# Side-chain swaps in a minibinder against Cas2

The target was the CRISPR-associated endoribonuclease Cas2 from Bacillota.

Target sequence: MYVICTYDVNEKRCDKLKKLLRQYLFHVQKSVFEGELTPHQMKELQEKVKKIILSEDSVQFYYCYNNKQIYKDKLGNDSRDLNIIEERRTQ

Starting minibinder: MTKEELLEQLRKEEPEFARGLGENMVRQYKKSGKITPESIRDRARVAKAIFDGMYEAIEKLKQ

Here is the predicted structure of the unmutated complex.
């Protein structure tokens, strides 16, 4: 599956998160990584991210499994930031 | 920032984001020798969905 990961995390945790993301994905720009992951790699990555972040942090995964559907997973509790991308799950 | 300033900033960011994805795609091609038509399409679709969502969110702002 193709994945774009964006994040907004406290600077104290930013370097640790970046080191983790580099094991699975490629850096695009500030706070953005991308690459292709298997379902197992995606699950593994998200579990590791949950161990790093706190409730004030936000990490989002946008992914495409096939030509028809874009999925979004959000980790972390809250950004009072606008959710810039609405969920686009089709039924 | 105002709604118009947010939209203008987003218009400036979009081509830079696309360029970053393209550079990564070329790096992966040079490393593996393979990029599929599906991978190109998926990159474009996910990137477009992200920016479309940001434009839609900003357009909903009241002033």

All structures and outcomes here came from computational predictions of the binding interface, and none were measured.

## Round 1: Positions 43 and 53

Put simply, swapping R to A at position 43 and G to K at position 53 made the binder stick far less tightly in the prediction. Both positions sat on its second helix. R43 had rested against target Y2 and formed a salt bridge with target E34, while G53 had no consistent partner.

Alanine is too short and lacks the charge to replace arginine there, which probably hurt. However, the variant could not be placed reliably, and the lysine may have contributed too. The starting design remained the baseline.

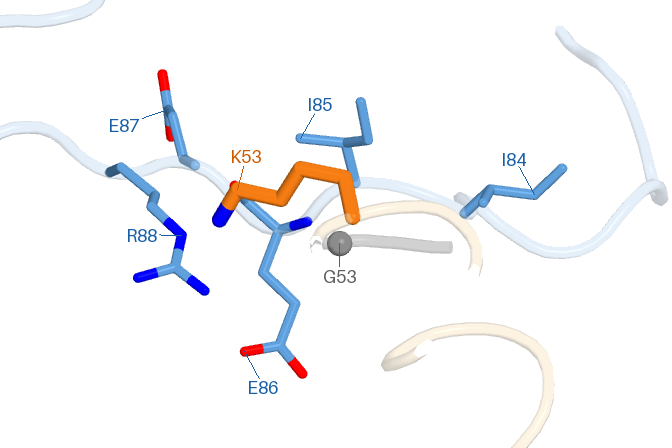
G to K at position 53, with the variant overlaid on the earlier pose, showing the old residue in gray, the new side chain in orange and target I84 to R88 in blue. Throughout, dashed lines are the polar contacts of just the one model drawn; the text counts only contacts that most of the models share.

## Round 2: Position 43

With R to F at position 43, the complex was predicted to be much less stable. A phenylalanine ring could in principle lie against target Y2, but it cannot pair with the negative charge of target E34. No dependable pose emerged, so the missing salt bridge was only a likely explanation. The swap was dropped.

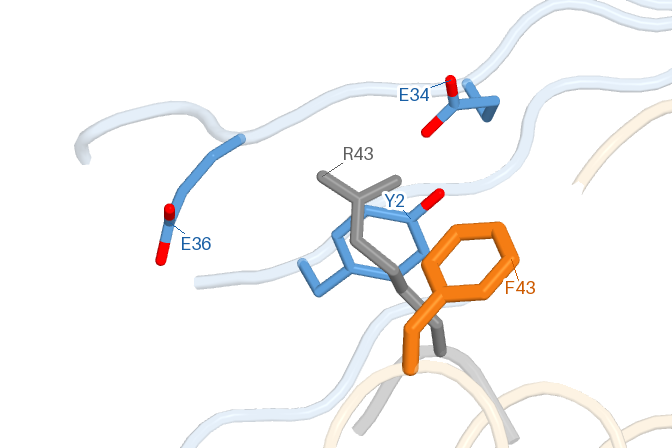
R to F at position 43, with target Y2, E34 and E36.

## Round 3: Positions 46 and 49

Owing to V to I at position 46 and A to I at position 49, the modelled complex weakened. On the binder's second helix, V46 had nestled among target Y2, I4, Y62 and C64, and A49 had touched target I70.

Both swaps added bulk while staying hydrophobic, which suggested limited room against the target's strands. The variant's placement was uncertain, and neither swap could be blamed alone. The baseline stayed.

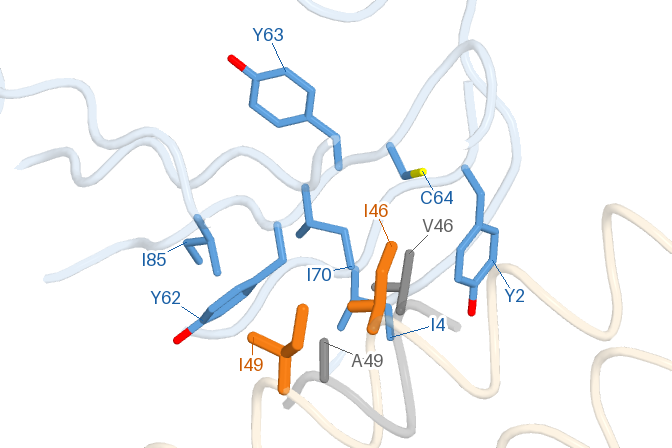
V to I at position 46 and A to I at position 49, with target Y2, I4, Y62, C64 and I70.

## Round 4: Positions 24 and 42

The variant with N to H at position 24 and D to L at position 42 seemed, as computed, to bind less strongly than the baseline. N24, on the binder's first helix, had hydrogen-bonded to target E34 and the backbone of target H27. D42, on the second, had lain against target Y2 and C64.

Histidine may not have matched the hydrogen-bonding geometry of the small amide, or leucine may have fitted poorly. Without a trustworthy pose, the cause stayed open. Neither swap was kept.

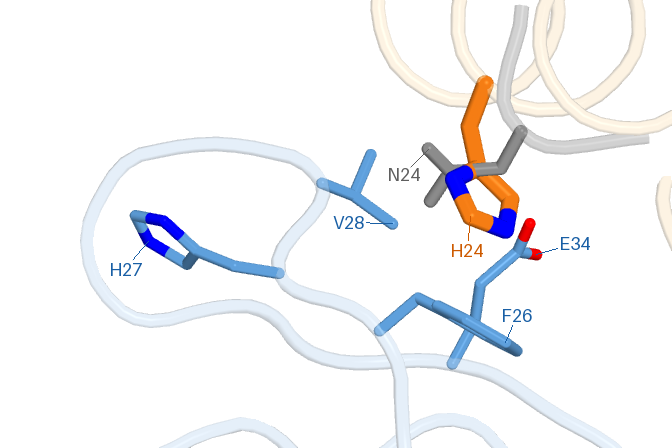
N to H at position 24, with target F26, H27, V28 and E34.

## Round 5: Positions 43 and 53

In short, R to K at position 43 with G to W at position 53 tightened predicted binding. K43 preserved both the contact with target Y2 and the salt bridge to target E34, supporting the idea that alanine and phenylalanine had lacked a needed positive charge. W53 laid its broad ring against target Y62, I70 and K72, where glycine had offered no side chain.

The binder also shifted, losing the hydrogen bond from S39 to target E36 and the contact between R45 and target I70. The credit belonged to the pair, and both swaps entered the baseline.

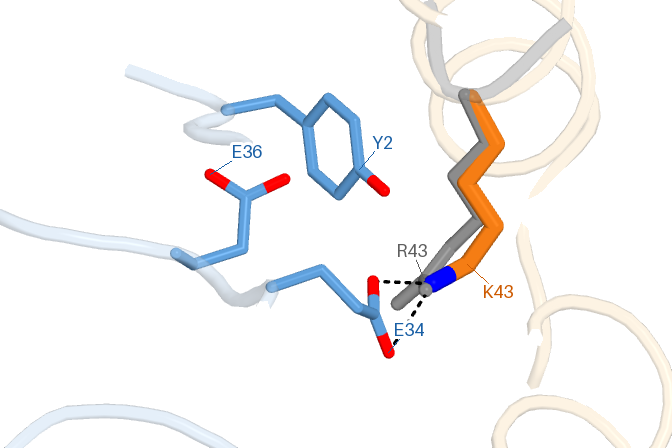
R to K at position 43, with target Y2, E34 and E36.

## Round 6: Positions 21 and 42

Once the binder acquired L to M at position 21 and D to F at position 42, the complex was expected to be far less stable. L21 had seated the first helix against target V28 and E34. D42 had touched target Y2 and C64 while lying near the like charge of target E36.

Removing that repulsion might sound helpful, but the variant found no convincing pose. The ring may have been too bulky, or flexible methionine a poor substitute for leucine. Both swaps were discarded.

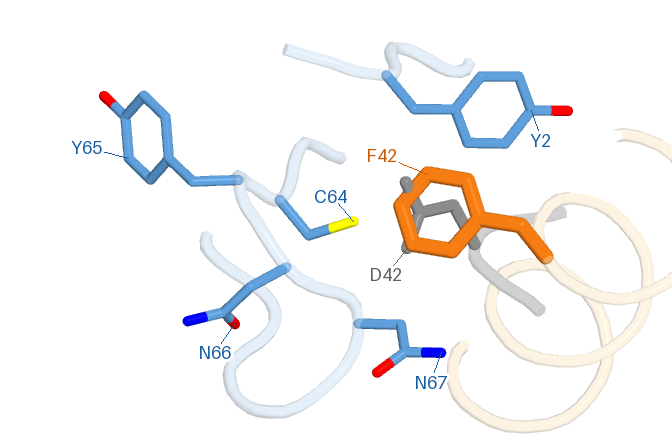
D to F at position 42, with target Y2 and C64 to N67.

## Round 7: Position 42

As a result of D to E at position 42, the predicted complex weakened sharply, and the baseline kept its aspartate. Glutamate carries the same charge on a chain one carbon longer. That extra reach may have crowded target Y2 and C64 or brought the charge nearer target E36, though the pose was too uncertain to tell. Even a conservative swap could be costly here.

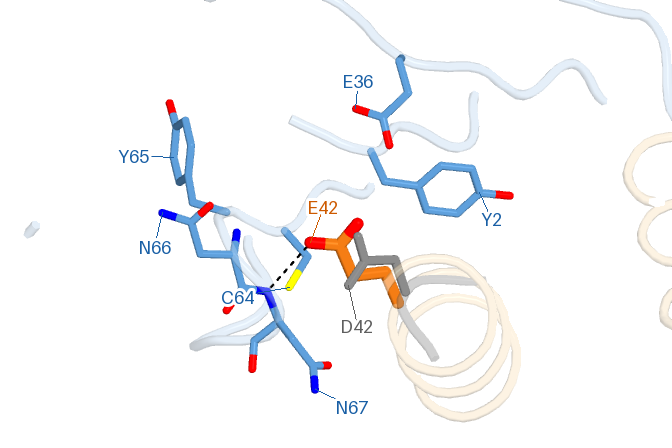
D to E at position 42, with target Y2, E36 and C64 to N67.

## Round 8: Positions 20 and 53

The variant with G to A at position 20 and W to A at position 53 appeared in the prediction to bind about as strongly as the baseline. A53 gave up the tryptophan's contacts with target Y62, I70 and K72. Meanwhile, on the first helix, A20 settled against target V28, which glycine had only grazed, and F17 gained contact with target Q29.

Either the gains offset the loss, or W53 mattered less than its size suggested. The baseline retained G20 and W53.

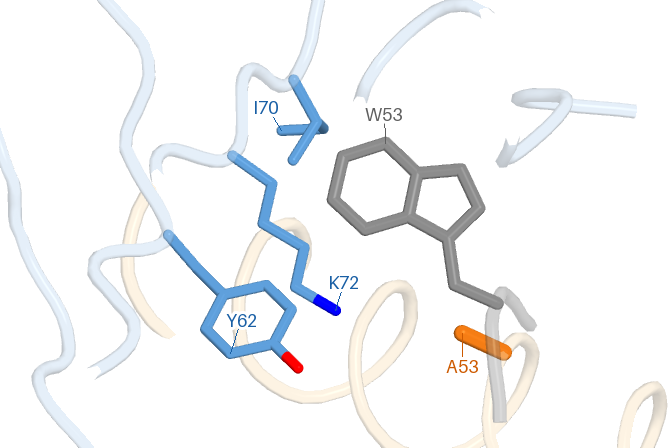
W to A at position 53, with target Y62, I70 and K72.

## Round 9: Position 54

Simply put, M to H at position 54 gave the binder a tighter predicted hold. Methionine, late in the second helix, had made no lasting contact, whereas histidine leaned against L82 and I84 in a target loop. The backbone of binder F17 also gained a hydrogen bond to target Q29.

A flat ring with polar nitrogens plausibly suited a loop offering both hydrophobic side chains and accessible backbone. H54 joined the baseline.

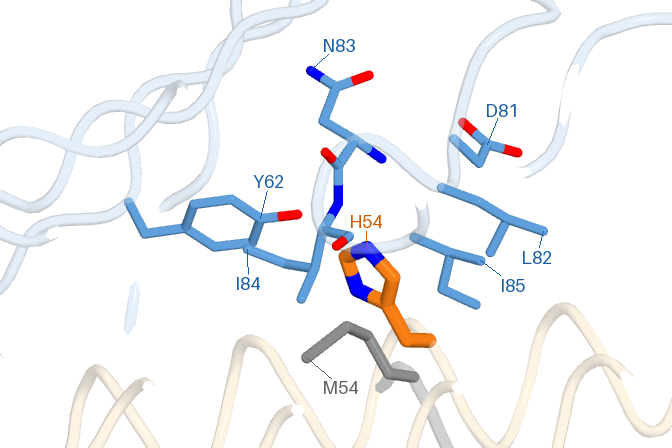
M to H at position 54, with target Y62 and D81 to I85.

## Round 10: Positions 46 and 49

Given V to M at position 46 and A to V at position 49, the complex was computed to be much less stable. M46 still met target Y2, I4, Y62 and C64 and also reached target Y63 and I70. V49 touched target I70, as alanine had.

The contacts alone did not explain the drop. Crowding would fit both this result and round 3, and touching more of the target evidently guaranteed nothing. The baseline was unchanged.

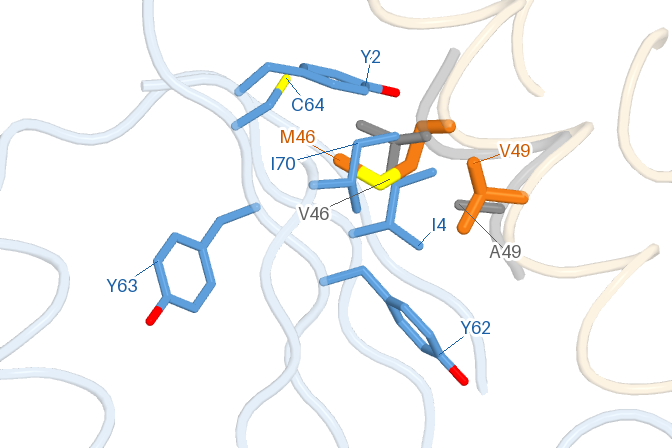
V to M at position 46 and A to V at position 49, with target Y2, I4, Y62, Y63, C64 and I70.

## Round 11: Positions 6 and 17

Owing to L to M at position 6 and F to M at position 17, the modelled complex strengthened. Both sat on the first helix. M6 made firm contact with target I85, which leucine had only brushed. M17 kept the backbone hydrogen bond to target Q29 and the contact with target V32, but lost phenylalanine's contacts with target I4 and I84.

Elsewhere, binder M1 reached target I85 and binder L10 reached target I84. Closer hydrophobic packing around this loop may have explained the gain, although neither swap was tested alone. Both were carried forward.

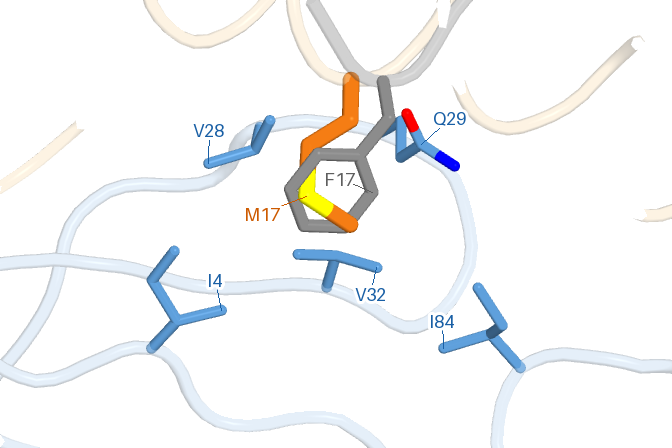
F to M at position 17, with target I4, V28, Q29, V32 and I84.

## Round 12: Positions 42 and 49

The variant with D to E at position 42 and A to V at position 49 seemed, by prediction, to bind far less strongly than the baseline. D42 had sat by target Y2 and C64, and A49 by target I70, but their replacements could not be located reliably. Glutamate alone had caused a large drop in round 7, so this said little about valine. Neither was adopted.

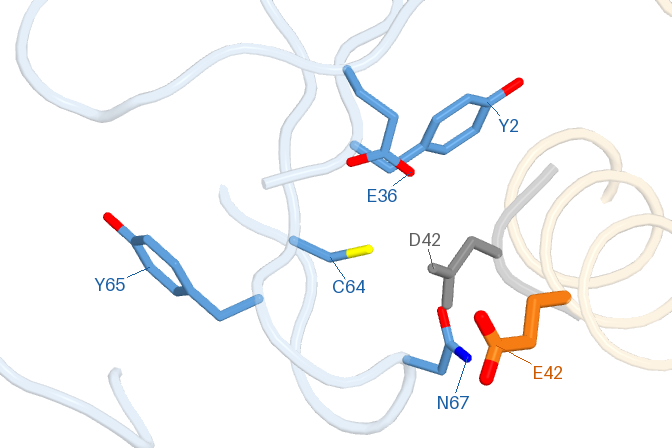
D to E at position 42, with target Y2, E36, C64, Y65 and N67.

## Round 13: Positions 6 and 9

In plain terms, M to F at position 6 and Q to T at position 9 greatly loosened predicted binding. M6 and Q9 had both touched target I85 from the first helix. A rigid ring and a short, branched side chain may have been unable to fit around it as the flexible originals did, and threonine is also less favorable in helices. No clear pose was available to check this, and the baseline stood.

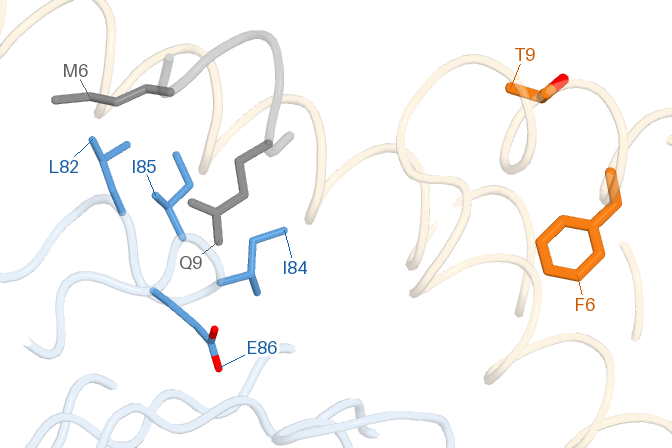
M to F at position 6 and Q to T at position 9, overlaid on the earlier pose, with target L82, I84, I85 and E86.

## Round 14: Positions 42 and 46

After the binder took on D to E at position 42 and V to M at position 46, the predicted complex was far less stable. The pose shifted, and neither new residue held on to the target patch around Y2 and C64. Binder A49 also lost target I70.

M46 had stayed in contact in round 10, so glutamate was a plausible contributor to this displacement. Both swaps were left out.

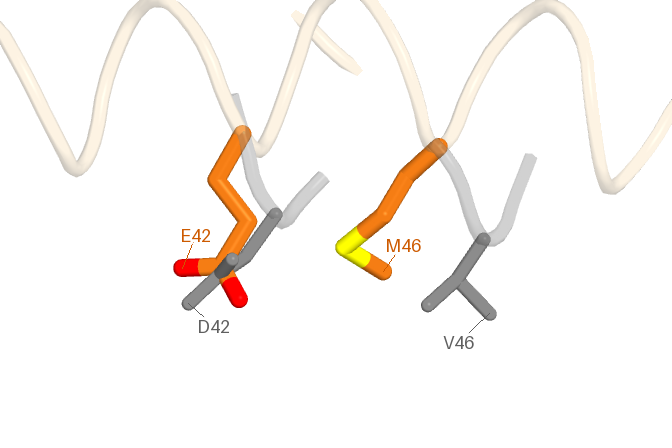
D to E at position 42 and V to M at position 46, with the old binder overlaid on the new pose and no target residue near enough to draw.

## Round 15: Positions 47 and 54

Following A to H at position 47 and H to L at position 54, the computed complex weakened greatly. Position 47, on the second helix, only skimmed target I4 either way. H54 had touched target L82 and I84 and, in this baseline, hydrogen-bonded to the backbone of target N83 and I84. Leucine's side chain cannot make those bonds, and it scarcely reached I84.

Binder M1, Q9 and L10 also lost the same loop, although L21 gained target I4. This suggested that H54 helped hold the loop in place, without ruling out harm from H47. The baseline held.

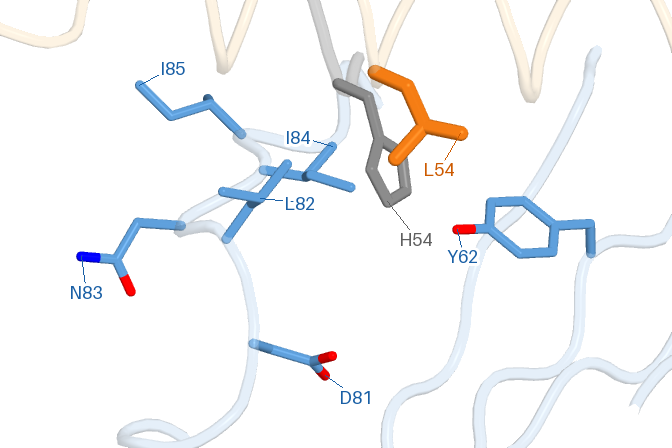
H to L at position 54, with target Y62 and D81 to I85.

## Round 16: Positions 17 and 46

The variant with M to L at position 17 and V to K at position 46 appeared, as modelled, to bind much less strongly than the baseline. M17 had contacted target Q29 and V32, while V46 had filled the patch formed by target Y2, I4, Y62 and C64.

Burying a long, charged lysine in that largely hydrophobic patch was the likelier problem, but the pose was unresolved and leucine was not tested separately. Neither swap was kept.

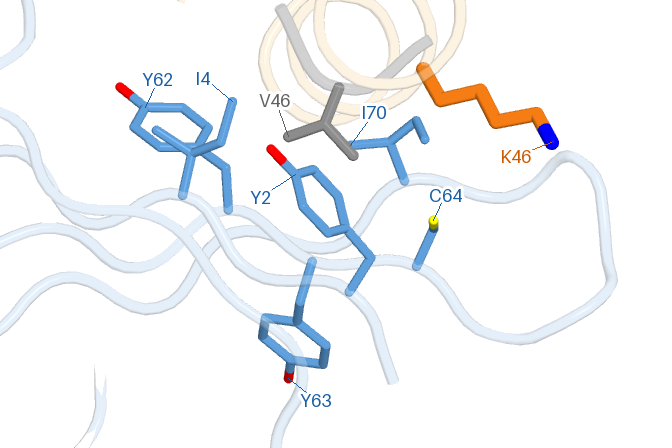
V to K at position 46, overlaid on the earlier pose, with target Y2, I4, Y62, C64 and I70.

## The resulting design

The best design came from round 11 and was predicted to bind far better than the start. It carried L to M at position 6, F to M at position 17, R to K at position 43, G to W at position 53 and M to H at position 54.

Final sequence: MTKEEMLEQLRKEEPEMARGLGENMVRQYKKSGKITPESIRDKARVAKAIFDWHYEAIEKLKQ

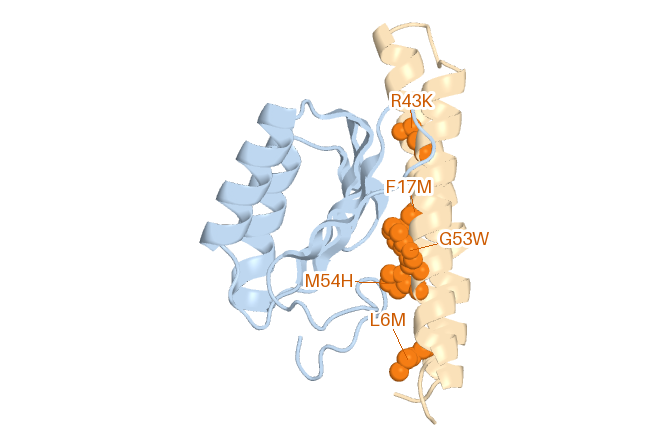
The whole final complex, with the target in pale blue, the binder in pale orange and side chains that differ from the start as orange spheres.

## What the predictions favored

Against the target's strands, the predictions favored compact hydrophobic residues at binder positions 46 and 49, aspartate at 42, and a positive charge at 43 to pair with target E34. On the binder's first helix, L21 supplied packing and N24 supplied hydrogen bonds, though neither was changed alone.

The target loop from L82 to I85 was best served by histidine at binder position 54, which combined packing with hydrogen bonds to the backbone, alongside the flexible or hydrophobic side chains of binder M1, M6, Q9 and L10. Binder M17 and W53 belonged to the best design, but their individual value remained unsettled.

The predictions argued against removing the charge at 43, lengthening aspartate 42 to glutamate, or enlarging 46 and 49 together. Paired swaps also cautioned against a charge at 46, a ring at 6 combined with threonine at 9, and a purely hydrophobic side chain at 54.